Mutating a minibinder against a phage tail assembly protein

The site on this Parasphingorhabdus sp. phage tail assembly protein poses a mixed chemical problem: its helices present nonpolar side chains right beside acidic ones. A binder has to cover the first kind without stranding the second away from water or a polar partner.

Target: MADTEYVLLHPVTVTFKNQQGEREESIDKVSIREPRGKDMRALNNVHGDIAMSMEMVERLTNLDRVFVDEMHAADLAGIGEIIEGFMVPGKLTG

Starting 65-residue minibinder: SKKEIFERYREKKEKRAEKRLAAADSPLERRVIMALANFLLEPGLILANGDDEDVAVLEALIASQ

This is the structural model for those sequences.
Amino acid sequence: MADTEYVLLHPVTVTFKNQQGEREESIDKVSIREPRGKDMRALNNVHGDIAMSMEMVERLTNLDRVFVDEMHAADLAGIGEIIEGFMVPGKLTG
Amino acid sequence: SKKEIFERYREKKEKRAEKRLAAADSPLERRVIMALANFLLEPGLILANGDDEDVAVLEALIASQ
């Protein structure tokens, strides 16, 4: 059972615009799943450390990029630390 | 001091990356390890230079390693 729930310190609200008007969508938590081989393989086409990391965040949280782009630094750090913890088995075995 | 807390965070990221790189078995795995470590320095620096609440978050992240 792999999903880790992370409660945002700074909830994110994004405004979407379509042909019928504007709407706001808000999130106050994210579910973060563990990476699989397909996630790693997808990164082969991504260049640059920041781009790779943001792609990983987007994939593992299943969030639209616009939410990730609006996240507070504290929440990006928290999410990134959780994801980093998933990348190497043995953190718990030390 | 704020400069010291960021350096503590950076040192932790470097040591964690070194340990993981020693265990990595593919170039892609190594790229991801380094990318995440480098990525985290940006929000880490922002937090270190933020208000007391931001610094407290960074201290908690350091302690959780």

Binder helix 2 initially lies across target M40, I50, M52, A77 and I83, while helix 1 faces target E81 and E84. Nothing here is measured: a computer model predicts each structure and estimates each change in binding. Every round mutates the best design so far, called the reference.

Round 1. K13I, L28R and L61R are predicted to weaken binding greatly. Binder I13 gives up the lysine's salt bridges to target E81 and E84, and R28 keeps target M40 but loses N44. New hydrogen bonds from binder R61 to target Y6 and the A74 backbone apparently cannot compensate.

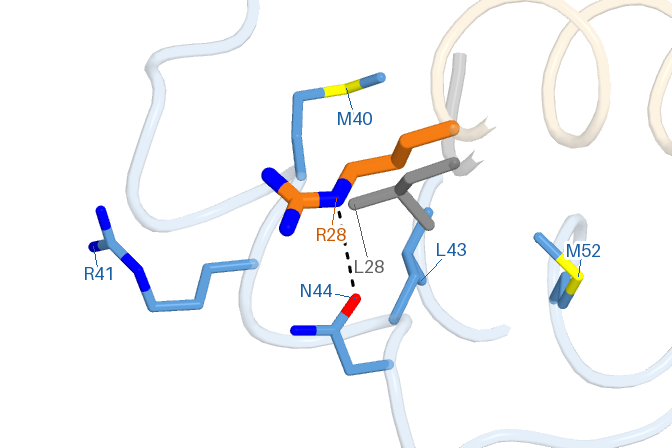
Binder L28R near target M40 and N44, with the old side chain gray, the new one orange and target residues blue. Here and below, any dashes link polar atoms that lie close in one sampled model; the text counts only contacts that most of the models share.

Round 2. With R16H, R20I and L40I, the design is far less likely to bind, by the model. Originally, binder R16 pairs with target E81 and E84, R20 bonds to the target E84 backbone, and L40 covers target A77, G80 and E81. The mutant cannot be placed reliably, so its contacts are unknown.

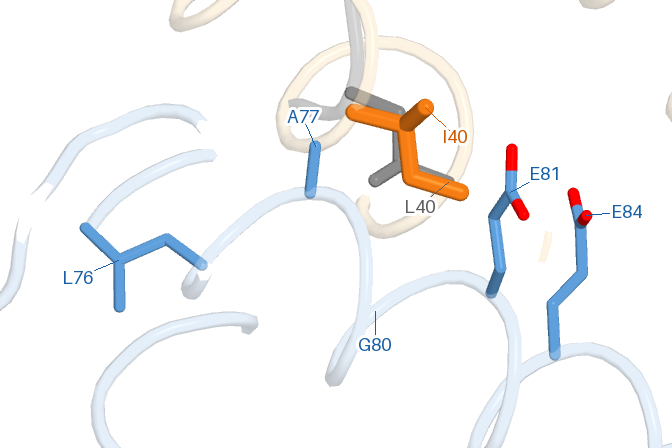
Binder L40I beside target A77, G80 and E81.

Round 3. R31Q, A35Q and L47K underperform badly in silico. Binder R31 and A35 normally meet target M52, and L47 rests against target A73 and A74. The mutant's position is again uncertain, leaving crowding at binder 35 or misplaced charge at 47 as guesses.

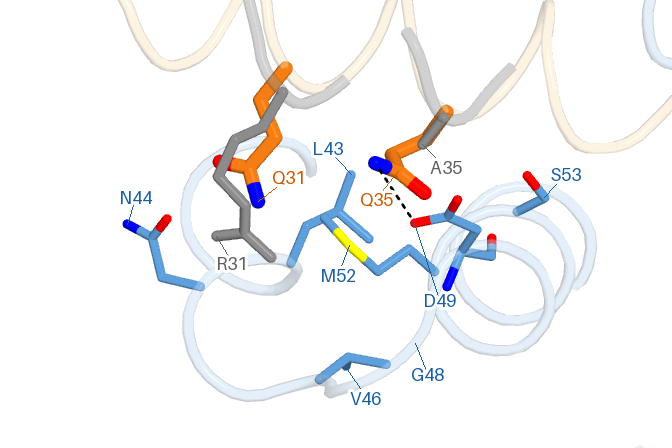
Binder A35Q and R31Q with target V46, D49, M52 and S53.

Round 4. K13I, E42V and P43L are predicted to strengthen binding, and this design becomes the reference. Binder V42 reaches target I50, where glutamate had no stable partner. Binder L43 retains target A73 and A77 and adds L76, which binder F39 now also touches. Extra nonpolar burial, and perhaps a steadier helix without proline, seem to outweigh the lost salt bridges of binder K13. K13I also appears in round 1, so its own effect is unresolved.

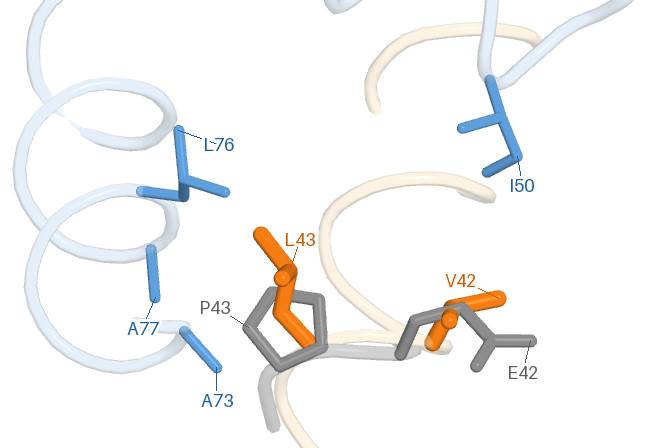
Binder P43L and E42V with target I50, A73, L76 and A77.

Round 5. Y9M, A35M and L36I make the modelled interaction much weaker. Binder M35 adds contact with target L43, and I36 with target E84, while M9 only grazes target E81, as the tyrosine does. Binder L28 loses target N44, and R31 shifts its hydrogen bond from target V46 to N44. The bulkier methionine at 35 may be displacing its neighbours.

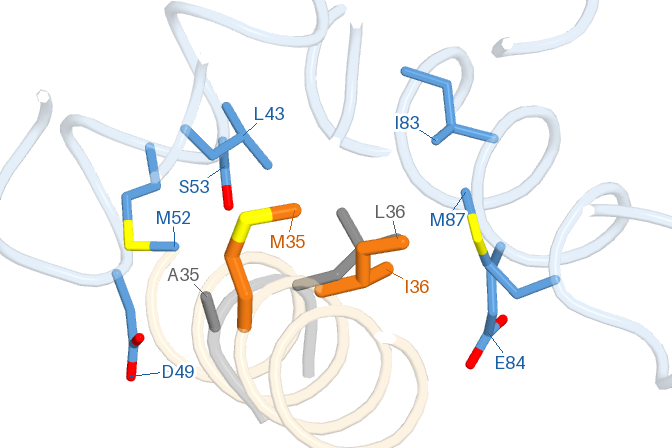
Binder L36I and A35M among target L43, M52, I83 and M87.

Round 6. The design with A24S, D54E and L61R is predicted to bind more tightly and becomes the reference. Binder E54, one methylene longer than aspartate, hydrogen-bonds to target H72. Binder R61 replaces a marginal leucine contact with a salt bridge to target E81, while S24 merely brushes target P89. Better polar pairing plausibly explains the gain, though no single mutation can take the credit.

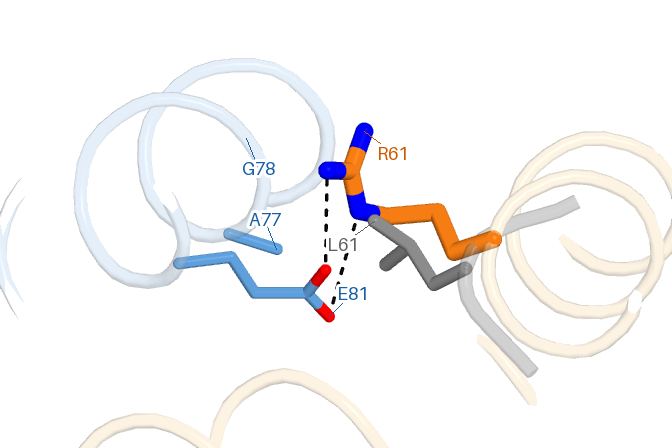
Binder L61R near target A77, G78 and E81.

Round 7. R31K, L36M and E53L are predicted to weaken binding. Binder K31 still touches target M52 but loses the arginine's hydrogen bonds to the target N44 and V46 backbone, suggesting that the branched guanidinium matters. Binder M36 adds target S53 and G80, and L53 finds no lasting partner.

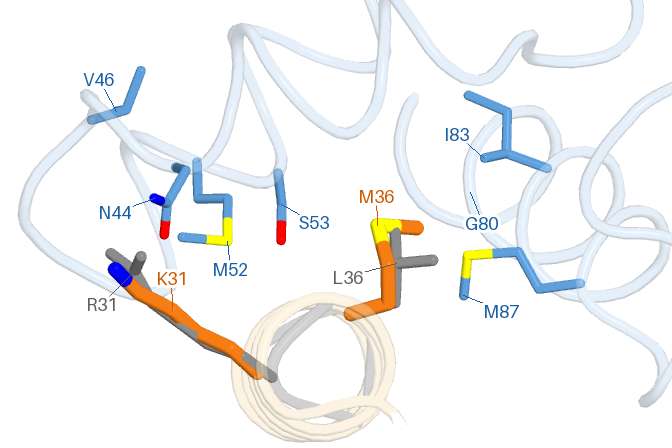
Binder L36M and R31K with target N44, V46, M52 and I83.

Round 8. I13Y, E29D and L47M underperform by a wide margin in silico. Binder Y13 bonds to target E81 while binder Y9 lets go of it, so one tyrosine may simply displace the other. Binder D29 trades target P89 for M40, L92 and T93, and binder M47 loses target A73.

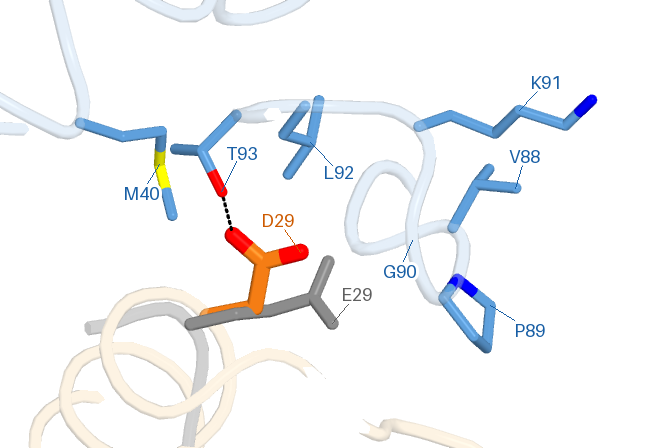
Binder E29D near target M40, P89, L92 and T93.

Round 9. After S24D, L28S and L43W, the modelled interaction gets far weaker. Binder S28 loses most of the leucine's contact with target M40 and N44, and D24 has no steady partner. Binder W43 meets the same target residues as leucine, so its larger ring may add crowding without extending coverage.

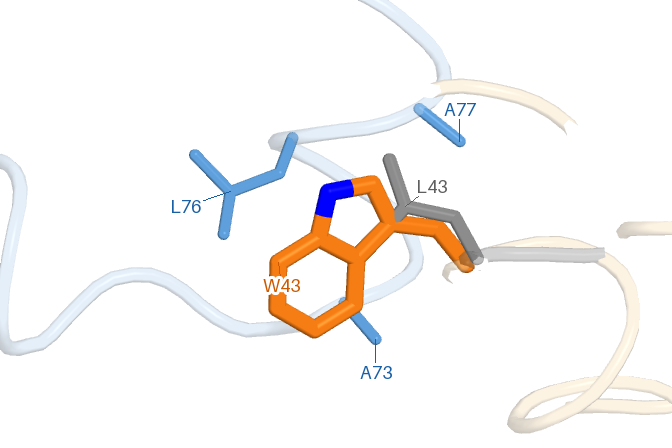
Binder L43W against target A73, L76 and A77.

Round 10. R16I, L40N and Q65W are predicted to weaken binding sharply. Binder I16 cannot keep the salt bridge to target E84. Binder N40 hydrogen-bonds to that glutamate but abandons target A77, G80 and E81. Binder W65 adds packing against target E81, probably too little to offset the lost charge pair and nonpolar cover.

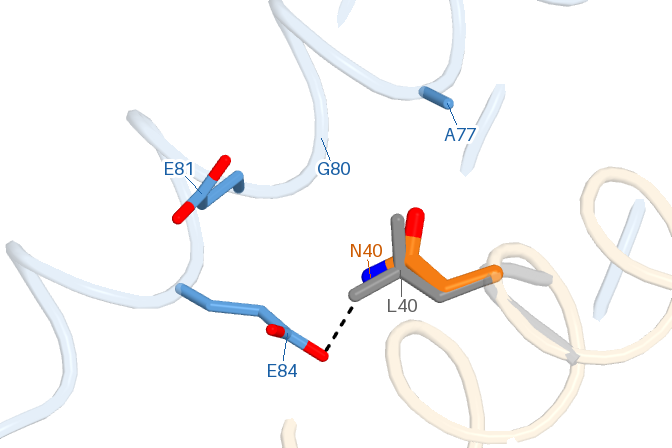
Binder L40N beside target A77, G80, E81 and E84.

Round 11. I13V, N38F and L43E leave the design much less likely to bind, by the model. Binder F38 gains target I50 but forfeits the hydrogen bond to target D49. Binder E43 puts a carboxylate against nonpolar target A73, L76 and A77, where shedding water is likely costly. Binder position 13 remains peripheral.

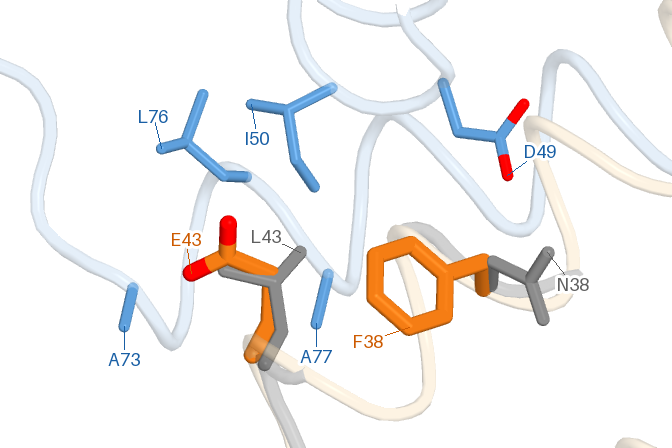
Binder L43E and N38F with target D49, I50, A73 and L76.

Round 12. The V32Y, F39L and Q65K variant is predicted to bind far more weakly. Each new side chain loses a partner: binder Y32 drops target L43, L39 no longer reaches target L76, and K65 lacks the hydrogen bond to target E81. Tyrosine may be too large for the methionine-rich patch that valine occupies.

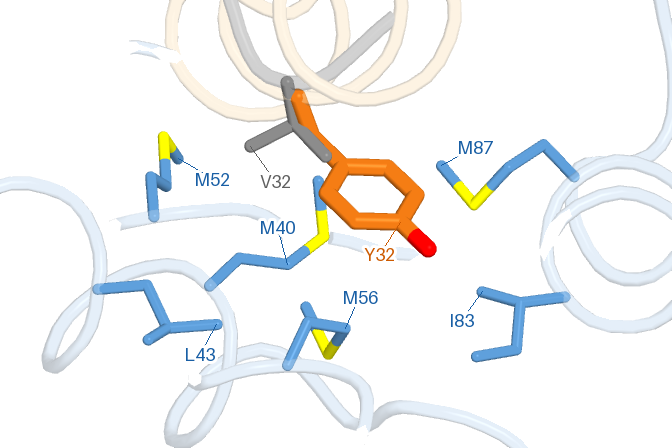
Binder V32Y among target M40, L43, M52, M56 and M87.

Round 13. E29M, A35Q and F39Y underperform heavily in silico. Binder Q35 bonds to target D49, but its backbone loses the bond to target S53. Binder Y39 loses target L76, and M29 moves from target P89 to M87 and L92. As in rounds 3 and 5, enlarging binder A35 may hinder a close approach.

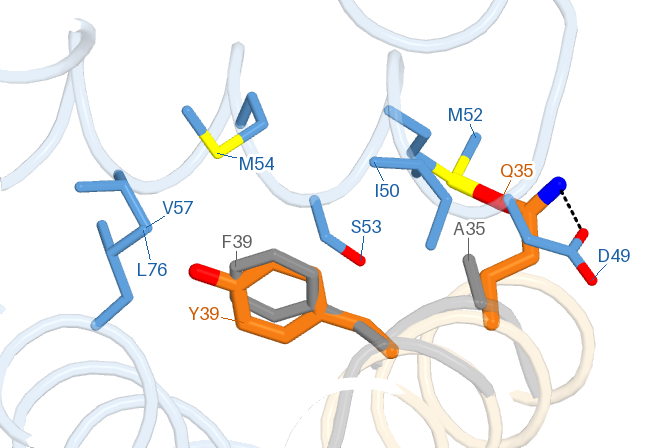
Binder F39Y and A35Q with target D49, S53, M54 and L76.

Round 14. L28E, L36A and L43I make the modelled interaction much weaker. Binder E28 only skims target M40 and N44, and A36 no longer reaches target I83, suggesting a loss of nonpolar burial. Binder I43 keeps the leucine's partners, so the contacts reveal nothing about its share.

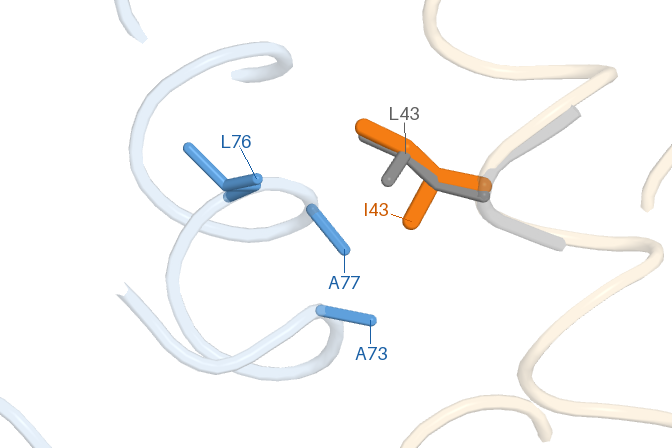
Binder L43I against target A73, L76 and A77.

Round 15. With Y9H, E29D and Q65D, the design is predicted to bind more weakly. Binder H9 and D65 both lack the earlier hydrogen bonds to target E81, and binder R61 loses its salt bridge there. Dismantling this network is a likely cause, although binder D29 also shifts from target P89 to M87.

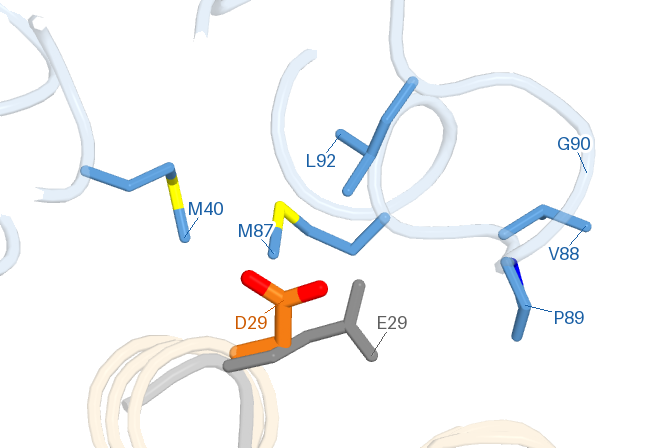
Binder E29D near target M40, M87 and P89.

Round 16. L40F, I46R and E53M are predicted to weaken binding greatly. Binder F40 exchanges target A77 for E84, while binder Y9 loses target E81 and L36 loses target I83, as though the ring disturbs the local fit. Binder R46 leans on target A73, and M53 makes no stable contact.

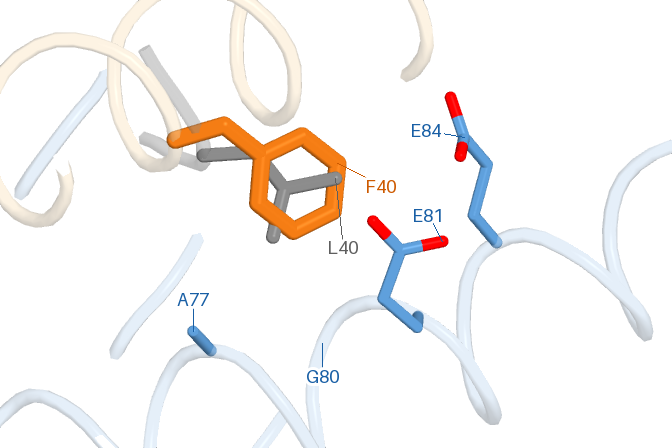
Binder L40F beside target A77, G80, E81 and E84.

The best design overall is the reference from round 6. It carries K13I, A24S, E42V, P43L, D54E and L61R, and is predicted to bind far more tightly than the start.

Final design: SKKEIFERYREKIEKRAEKRLAASDSPLERRVIMALANFLLVLGLILANGDDEEVAVLEARIASQ

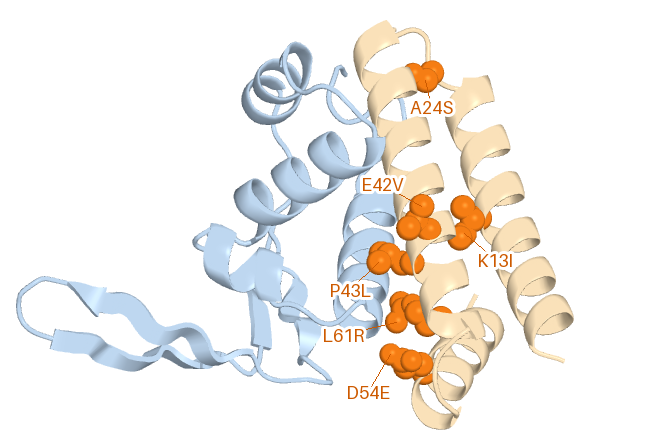
The final complex, with the target pale blue, the binder pale orange and side chains that differ from the start as orange spheres.

The predictions favor a closely fitted nonpolar face on binder helix 2, although mutations always come in groups and each positional preference is an inference. Binder L28 and V32 cover the area around target M40, small A35 sits against target M52, and F39 spans target I50 to L76. Binder V42 and leucines at 36, 40, 43 and 47 complete the face.

Around it, the model favors polar side chains with the right reach. Binder R31 bonds to the target backbone, N38 to target D49, and E54 to target H72. Binder R16 and R20 pair with target E84, while binder Y9, R61 and Q65 converge on target E81.

On the binder, the predictions argue against enlarging 32 or 35, putting polar side chains at 28, 40 or 43, placing aromatic rings at 40 or 43, reshaping L36 or F39, and removing these polar partners of the target's glutamates.